# Reading a minibinder's interface, swap by swap

The target is a bacterial Phage ABA sandwich domain-containing protein.

Target sequence: MENQTQKQKTRELDLYMAQKVLGNKTYNDKNGQPREMLESGQSRPLRSYSSDMGAAWEVVEKMGISILPVEQGWFALVGNAKGWESPADFINYLQTADFAHSGAAVGESAAATICIAAMKAIERRDSDNAETFLN

Starting minibinder: SSLSSSERAALVAKLVAEYTRRMLKVYEKQLDDIDDDEDEDEKEQKRRVARVRFEIFLRIVAKWAARELAKN

In silico complex, binder last:
Amino acid sequence: MENQTQKQKTRELDLYMAQKVLGNKTYNDKNGQPREMLESGQSRPLRSYSSDMGAAWEVVEKMGISILPVEQGWFALVGNAKGWESPADFINYLQTADFAHSGAAVGESAAATICIAAMKAIERRDSDNAETFLN
Amino acid sequence: SSLSSSERAALVAKLVAEYTRRMLKVYEKQLDDIDDDEDEDEKEQKRRVARVRFEIFLRIVAKWAARELAKN
């Protein structure tokens, strides 16, 4: 019953983090295993950003992600954590950061939720940029 | 610093009501903005995100109110 589509989605999400969040080039080695090239010129196996919290922490730091335990798992939000200290600041953040700093996800895995929030923020940004260029 | 405890409690309660009213409007807009053409699973995930944002707001309000009520 293991879902091969789930394993593919996990791999695609990890590649997305390396490429779009961290800016690393990726390639497959001679055995077909994904690797990523760091800015230093060093390469490493593609990290499991969506399943390993050590790897996910790179995404947290790069994107400025807040993560909180919630009743049914984890919540992750791309954005300025300082806006979360007062009700007014939180409301204003949700109303104004919807495009540039917004990306939110809920899930059972903290690492996966971090990565999904980051991806949603980048997809929203890229969509708005494409609209601007086409108009 | 000149407010009695009773006056401070009344002010905090009024502000909580106002913040909750504003957050309800944010929540309603988030639900209204969900694209009907999206996959049903994706739409439900967006509804879950909106509900969780409201839950977090309530935690923020509770902590904020506790701090405001503790002022002398």
């Amino acid at each position: 019953m293991e879902n091969q589509t789930q394993k593919q989605k996990t791999r695609e999400l990890d590649l997305y983090m390396a490429q779009k969040v961290l800016g690393n080039k990726t390639y497959n080695d001679k055995n077909g295993q994904p690797r990523e090239m760091l800015e230093s010129g060093q390469s490493r196996p593609l990290r499991s950003y969506s399943s390993d919290m050590g790897a996910a922490w790179e995404v947290v730091e790069k994107m400025g992600i807040s993560i909180l335990p919630v009743e049914q798992g984890w919540f992750a939000l791309v954005g300025n954590a300082k806006g979360w200290e007062s009700p007014a600041d939180f409301i204003n953040y949700l109303q104004t950061a919807d495009f540039a700093h917004s990306g939110a996800a809920v899930g059972e895995s903290a690492a996966a939720t971090i990565c999904i929030a980051a991806m949603k923020a980048i997809e929203r940004r890229d969509s708005d940029n494409a609209e601007t260029f086409l108009n | 610093s000149s407010l009695s405890s009773s006056e401070r409690a009344a002010l905090v309660a009024k502000l909580v009501a106002e913040y909750t009213r504003r957050m309800l409007k944010v929540y309603e807009k988030q639900l209204d903005d969900i694209d009907d053409d999206e996959d049903e699973d994706e739409k439900e995930q967006k509804r879950r995100v909106a509900r969780v944002r409201f839950e977090i707001f309530l935690r923020i309000v509770a902590k904020w109110a506790a701090r405001e009520l503790a002022k002398n």

Every structure here, and every verdict on whether binding rises, falls or holds, is computed rather than measured.

## The second helix and the target's strands

What happens to affinity when Val52Ala + Arg59Ile is introduced into the binder?

Result: Predicted affinity falls sharply. In the starting binder, Val52 rests against target Val70, Phe75 and Val106, while Arg59 hydrogen-bonds to the backbone of target Pro69. The mutant cannot be placed reliably, so neither swap can be singled out. The starting design remains the incumbent, the parent of each mutant until one outranks it.

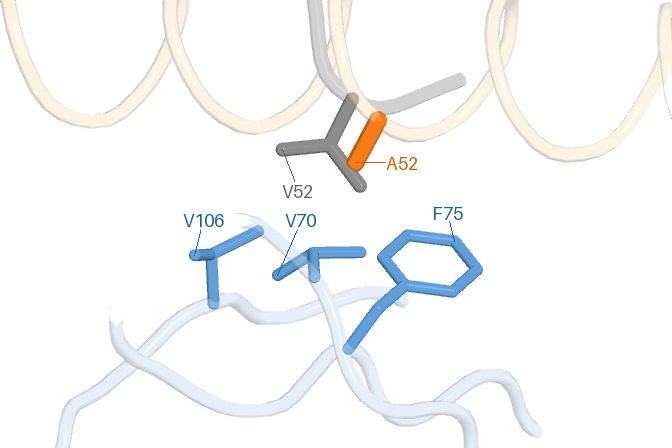
Binder Val52Ala beside target Val70, Phe75 and Val106, with the old side chain gray, the new one orange and target residues blue. Here and below, any dashes link polar atoms that lie close in one sampled model; the text counts only contacts that most of the models share.

Is Glu42Pro + Phe57Tyr worth synthesizing for tighter binding?

Result: No, it is predicted to bind far worse. Binder Glu42 forms a salt bridge with target Lys120, and binder Phe57 lies against target Phe90 and Ile91. Proline may disturb the helix, and tyrosine may bury a hydroxyl, but no dependable structure emerges to show either.

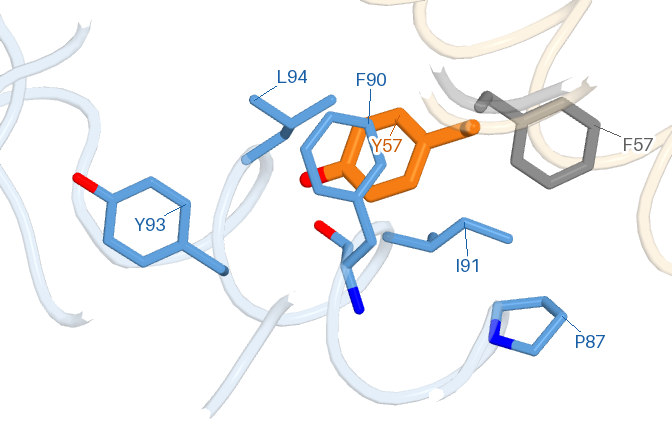
Binder Phe57Tyr, overlaid on the earlier pose, near target Phe90 and Ile91.

Could Asp41Glu + Arg48Ala + Val52Ala strengthen binding?

Result: Yes, predicted binding improves, and this mutant becomes the incumbent. Binder position 41 makes no lasting contact either way. Binder Ala48 still touches target Val106, while Ala52 keeps target Val70 and Phe75 but lets go of Val106. Binder Glu55 now reaches target Val70 and hydrogen-bonds to the backbone of target Glu71.

Smaller side chains may let the helix settle closer, though no swap is isolated. Since Val52Ala is tolerated here, suspicion for the first mutant shifts toward Arg59Ile.

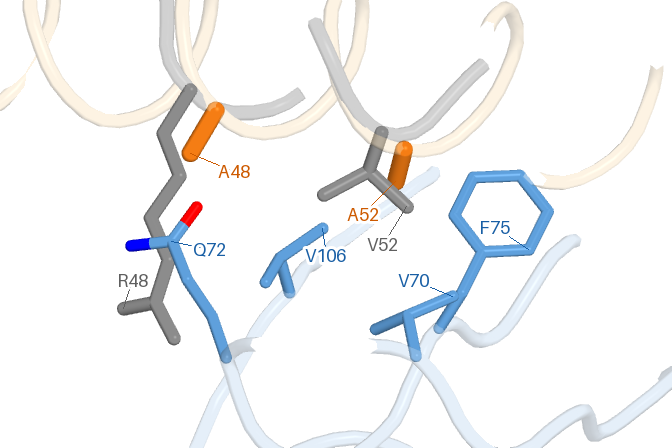
Binder Arg48Ala + Val52Ala near target Val70, Phe75 and Val106.

## The hydrophobic center and its surroundings

Is Ile56Arg + Arg67Lys a poorer binder than the incumbent?

Result: Yes, far poorer in the prediction. Binder Ile56 nestles among target Leu68, Val70, Phe75, Trp84 and Phe90, and binder Arg67 hydrogen-bonds to the backbone of target Glu85. The mutant's placement is uncertain, but a charge in that greasy pocket seems a likelier cause than the milder swap to lysine.

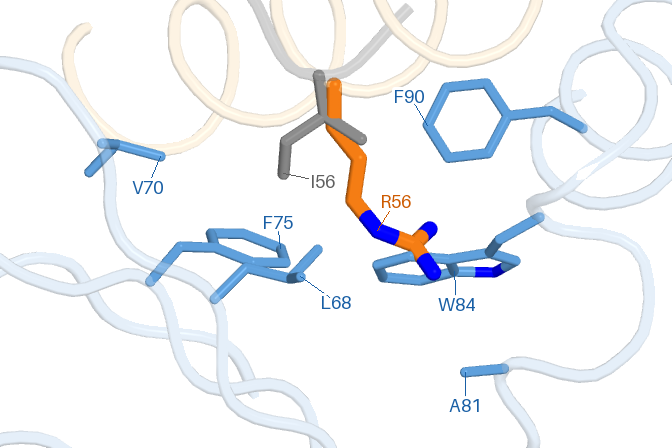
Binder Ile56Arg, overlaid on the earlier pose, among target Leu68, Phe75, Trp84 and Phe90.

How does affinity respond to Arg22Glu + Phe57Gln?

Result: Computed affinity drops steeply. Binder Arg22, on the first helix, leans on target Ile91 and hydrogen-bonds to target Asn92. Binder Phe57 also covers Ile91, so both swaps may strip cover from the same nonpolar patch. No clear binding mode remains.

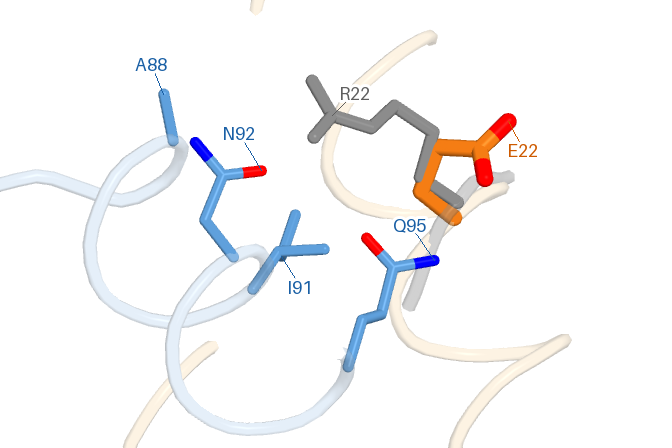
Binder Arg22Glu, overlaid on the earlier pose, near target Ile91 and Asn92.

Would Glu28Gln be worth making for a tighter grip?

Result: Likely yes, as it is predicted to bind better, and it becomes the incumbent. Neither residue at this first-helix position touches the target steadily, so contacts do not explain the gain. Removing a negative charge might act indirectly.

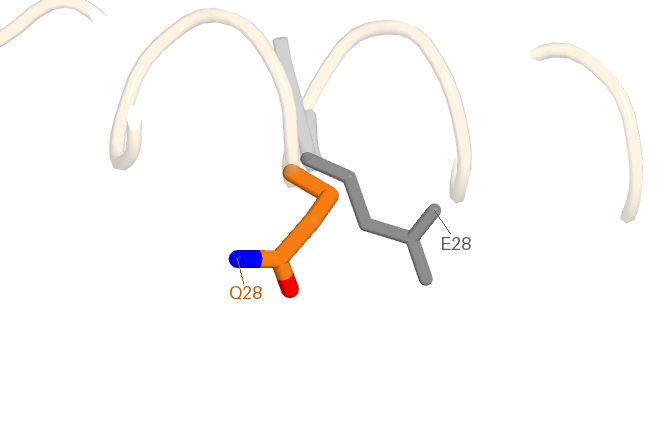
Binder Glu28Gln, with no target residue near enough to draw.

Could Glu55Gln + Phe57Arg boost binding?

Result: No, modelled binding weakens greatly, with no convincing fit to the target. Glutamine could in principle preserve binder Glu55's contacts with target Val70 and Glu71. Arginine at binder position 57 looks harder to accommodate, since it brings a charge to target Phe90 and Ile91.

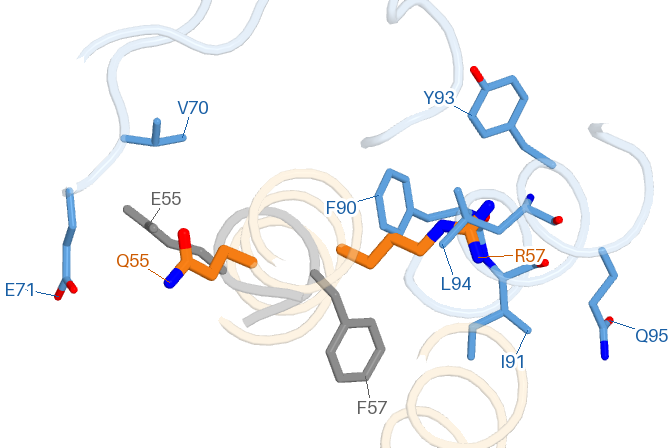
Binder Glu55Gln + Phe57Arg, overlaid on the earlier pose, near target Val70, Glu71, Phe90 and Ile91.

Does Glu42Arg + Arg53Pro + Phe57His bind less well than the incumbent?

Result: Yes, it is expected to bind much less well. Binder Glu42's attraction to target Lys120 could turn to repulsion. Proline replaces binder Arg53, which lies along target Phe75 and Phe99, and may kink the helix. Histidine makes binder position 57 more polar. The complex is too uncertain to separate these explanations.

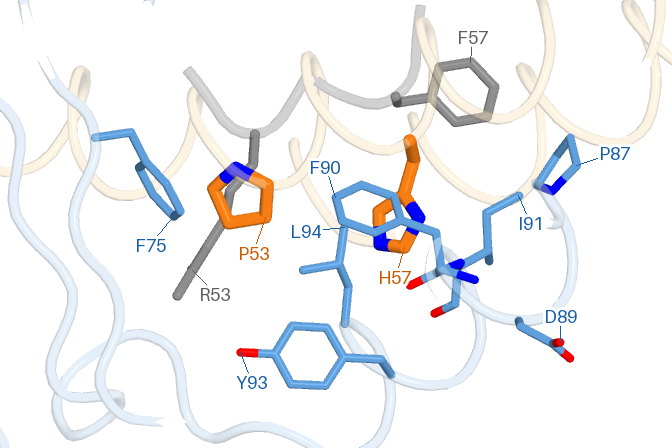
Binder Arg53Pro + Phe57His, overlaid on the earlier pose, near target Phe75, Phe90 and Ile91.

What does Ile60Lys do to affinity?

Result: Predicted affinity plunges. Binder Ile60 fits against target Trp84, Ser86, Pro87 and Phe90, and lysine alone is enough to leave the binder without a well-defined seat. This largely nonpolar site probably cannot repay the cost of taking a charged group out of water.

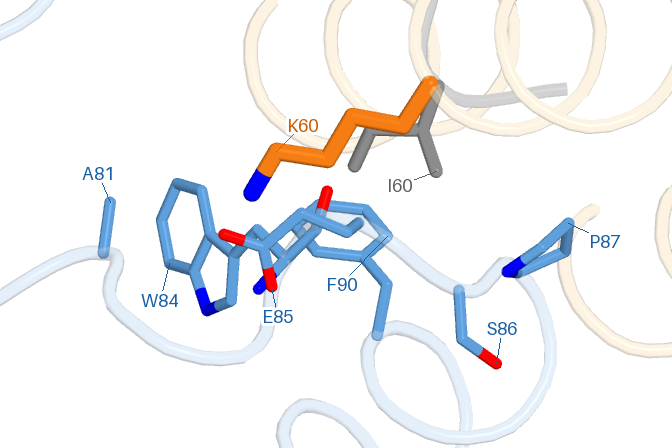
Binder Ile60Lys, overlaid on the earlier pose, among target Trp84, Pro87 and Phe90.

## The flanks of the interface

Is Tyr19Ser + Gln45Tyr + Arg59Thr worth synthesizing for higher affinity?

Result: No, its computed binding is far worse. Binder Tyr19 covers target Pro87, Ala88 and Ile91, whereas serine only grazes Pro87 and Ile91. At binder position 45, tyrosine moves a hydrogen bond from the backbone of target Val106 to that of Ala104 and leans on target Lys120. Binder Thr59 loses the bond to target Pro69.

Elsewhere, binder Ala48 and Val49 part from target Val106 and Ala104, respectively, while binder Arg22 gains a hydrogen bond to target Gln95. The losses apparently outweigh the gains.

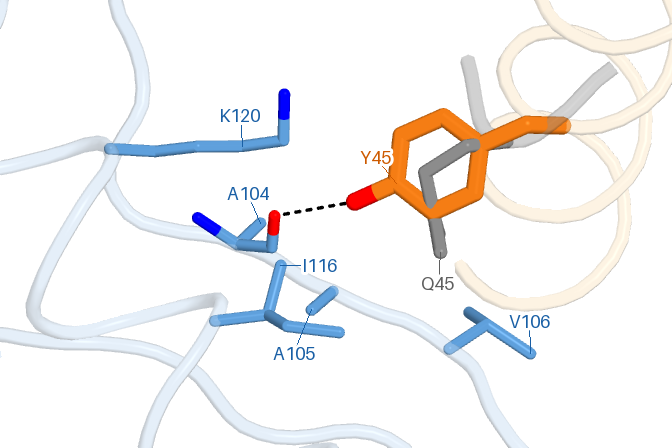
Binder Gln45Tyr near target Ala104, Val106 and Lys120.

Could Tyr19Met tighten the interaction?

Result: No, predicted binding is much weaker. Methionine keeps target Pro87 but gives up Ala88 and Ile91, and a new contact between binder Phe57 and target Pro87 does not compensate. A broad ring seems to cover this helical surface better than a slender chain.

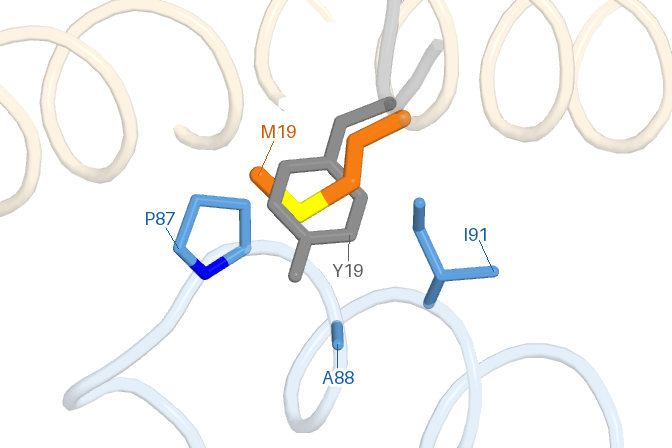
Binder Tyr19Met beside target Pro87, Ala88 and Ile91.

Is Glu55Gly a weaker binder than the incumbent?

Result: Yes, it is predicted to be weaker. Glycine loses Glu55's packing against target Val70 and Glu71, along with the hydrogen bond. Binder Ala48 also leaves target Val106, and binder Ala52 leaves target Val70. Glycine's flexibility may loosen the helix too.

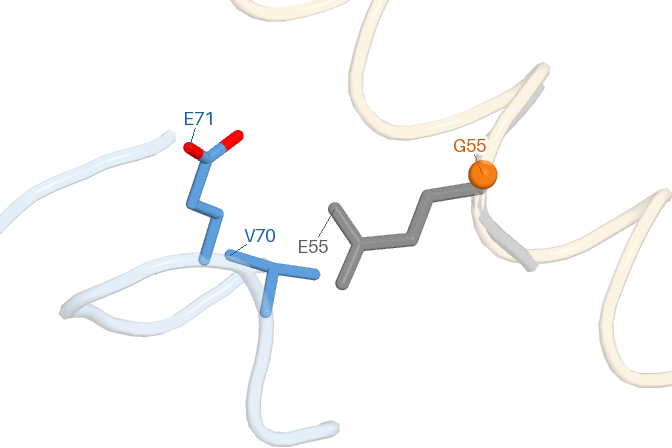
Binder Glu55Gly beside target Val70 and Glu71.

What happens to affinity with Glu55Arg?

Result: Modelled affinity falls a long way. Binder Glu55 sits near the like-charged target Glu71, and arginine does turn that pairing into a salt bridge. But the packing and backbone hydrogen bond disappear, as does binder Ala52's contact with target Val70. Close fit appears to matter more here than opposite charges.

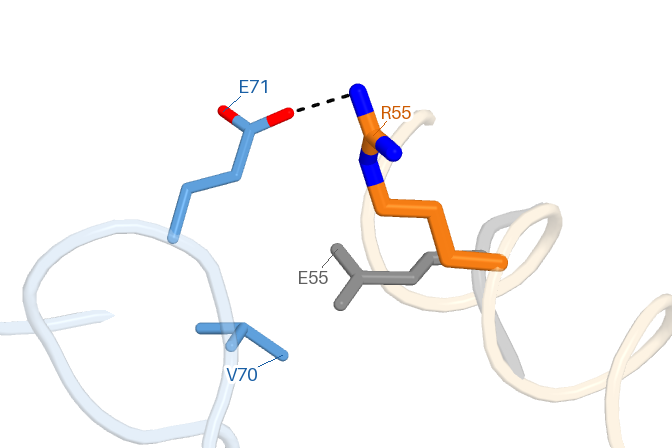
Binder Glu55Arg beside target Val70 and Glu71.

## Along the binding face of the second helix

Does Phe57Leu + Arg59Lys merit synthesis if we want tighter binding?

Result: No, it is expected to bind far worse, and its position on the target is unresolved. Both swaps preserve chemical class, yet leucine may cover less of target Phe90 and Ile91, and lysine may not reproduce arginine's bond to target Pro69.

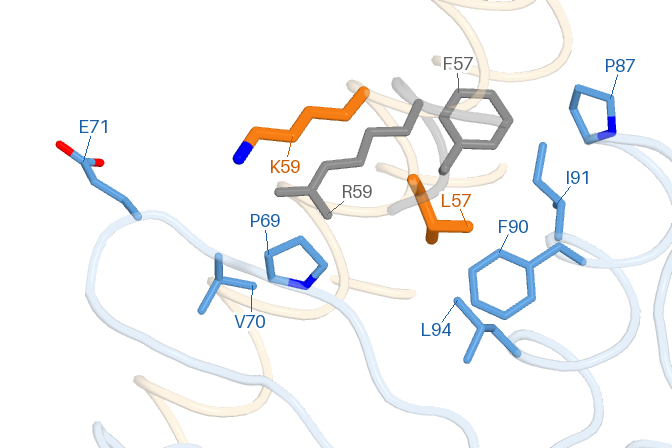
Binder Phe57Leu + Arg59Lys near target Pro69, Phe90 and Ile91.

Could Arg22Met + Arg53Glu + Ile56Tyr improve binding?

Result: No, computed binding deteriorates badly. The swaps alter binder Arg22 against target Ile91, binder Arg53 against target Phe75 and Phe99, and binder Ile56 in its hydrophobic pocket. Tyrosine may overfill that pocket, and glutamate suits aromatic neighbors poorly, but there is no trustworthy complex to check.

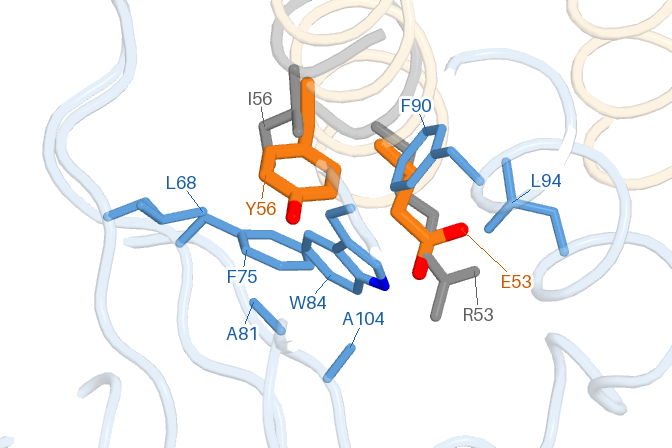
Binder Arg53Glu + Ile56Tyr, overlaid on the earlier pose, near target Leu68, Phe75, Trp84 and Phe90.

Is Ala52Ile a poorer binder than the incumbent?

Result: Yes, far poorer by prediction. Isoleucine retains target Phe75 but loses Val70. Binder Ala48 loses target Val106, and binder Glu55 loses both target Val70 and its bond to the Glu71 backbone. Extra bulk plausibly props the helix away, which fits Glu55 gaining those contacts in the mutant where Val52 shrank.

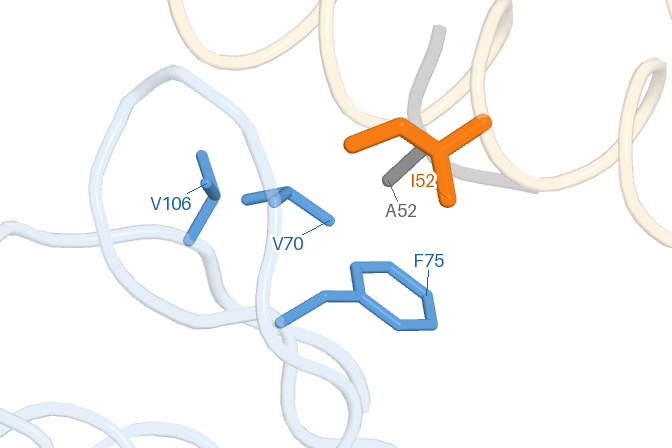
Binder Ala52Ile beside target Val70, Phe75 and Val106.

Where does affinity go with Glu42Trp + Phe57Met + Arg67Asn?

Result: Predicted affinity falls heavily, and no reliable arrangement emerges. Tryptophan cannot form the salt bridge to target Lys120, methionine offers no ring to target Phe90 and Ile91, and asparagine may fall short of target Glu85. Any of these could contribute.

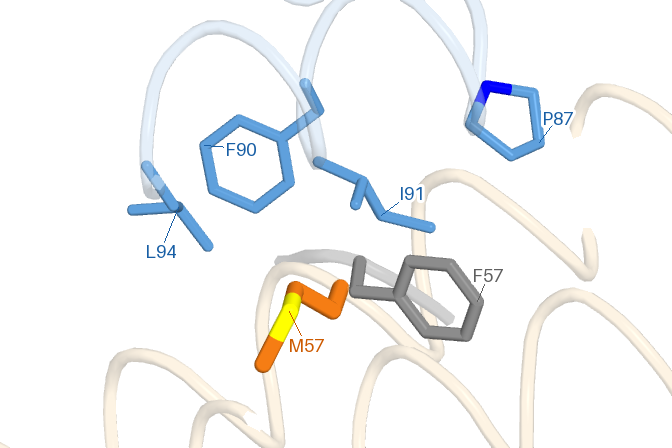
Binder Phe57Met near target Pro87, Phe90, Ile91 and Leu94.

Is Asp36Pro + Arg53Leu worth making for tighter binding?

Result: Likely yes, since predicted binding improves, and it takes over as incumbent. Binder Leu53 keeps target Phe75 and Phe99 and adds Leu94, although binder Val49 loses target Val106. Leucine suits both a helix and these nonpolar neighbors. Binder position 36 has no steady contact before or after, but proline might stiffen its loop, so the credit belongs to the pair.

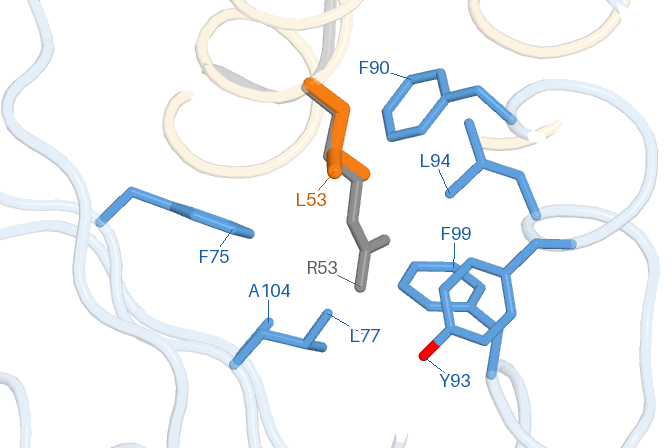
Binder Arg53Leu among target Phe75, Leu94 and Phe99.

Could Glu42Gly boost binding?

Result: No, predicted binding stays about level, and the incumbent keeps Glu42. Glycine gives up the salt bridge with target Lys120, suggesting that this pairing adds little, as is common for bridges exposed to water. Its loss alone is therefore unlikely to explain the earlier mutants involving binder position 42.

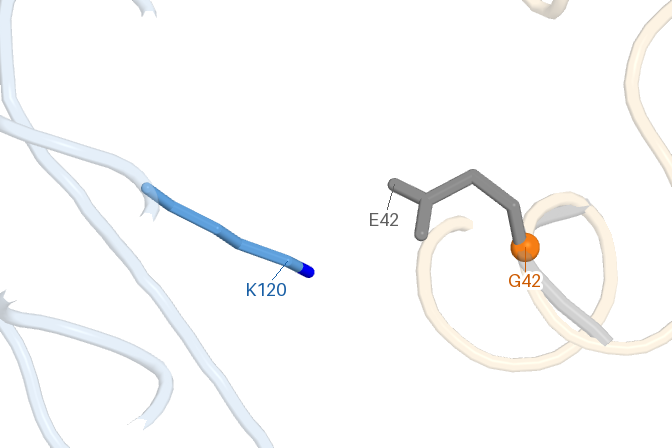
Binder Glu42Gly beside target Lys120.

## The whole interface

The best design carries Glu28Gln + Asp36Pro + Asp41Glu + Arg48Ala + Val52Ala + Arg53Leu. It is predicted to bind far better than the start, with a confidently modelled interface.

Final sequence: SSLSSSERAALVAKLVAEYTRRMLKVYQKQLDDIDPDEDEEEKEQKRAVARALFEIFLRIVAKWAARELAKN

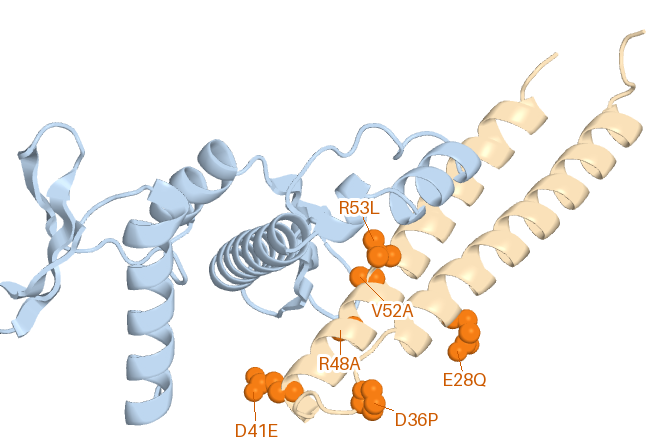
The final complex, with the target pale blue, the binder pale orange and side chains that differ from the start as orange spheres.

What does this target want from a binder? The predictions favor a hydrophobic stripe of binder Leu53, Ile56, Phe57 and Ile60 against the surface around target Phe75, Trp84, Phe90 and Ile91. Binder Tyr19 extends that cover with its ring, while binder Met23, Val26, Val61 and Trp64 add packing that no swap tests. Every mutant replacing binder Ile56, Phe57 or Arg59 fares far worse, though always alongside other swaps.

Around target Pro69 to Glu71, the predictions favor a small alanine at binder position 52, with binder Glu55 and Arg59 hydrogen-bonding to the target's backbone. They disfavor new charged or polar groups in the stripe, bulk at binder position 52, loss of the ring at 19, and trading the close fit at 55 for a salt bridge.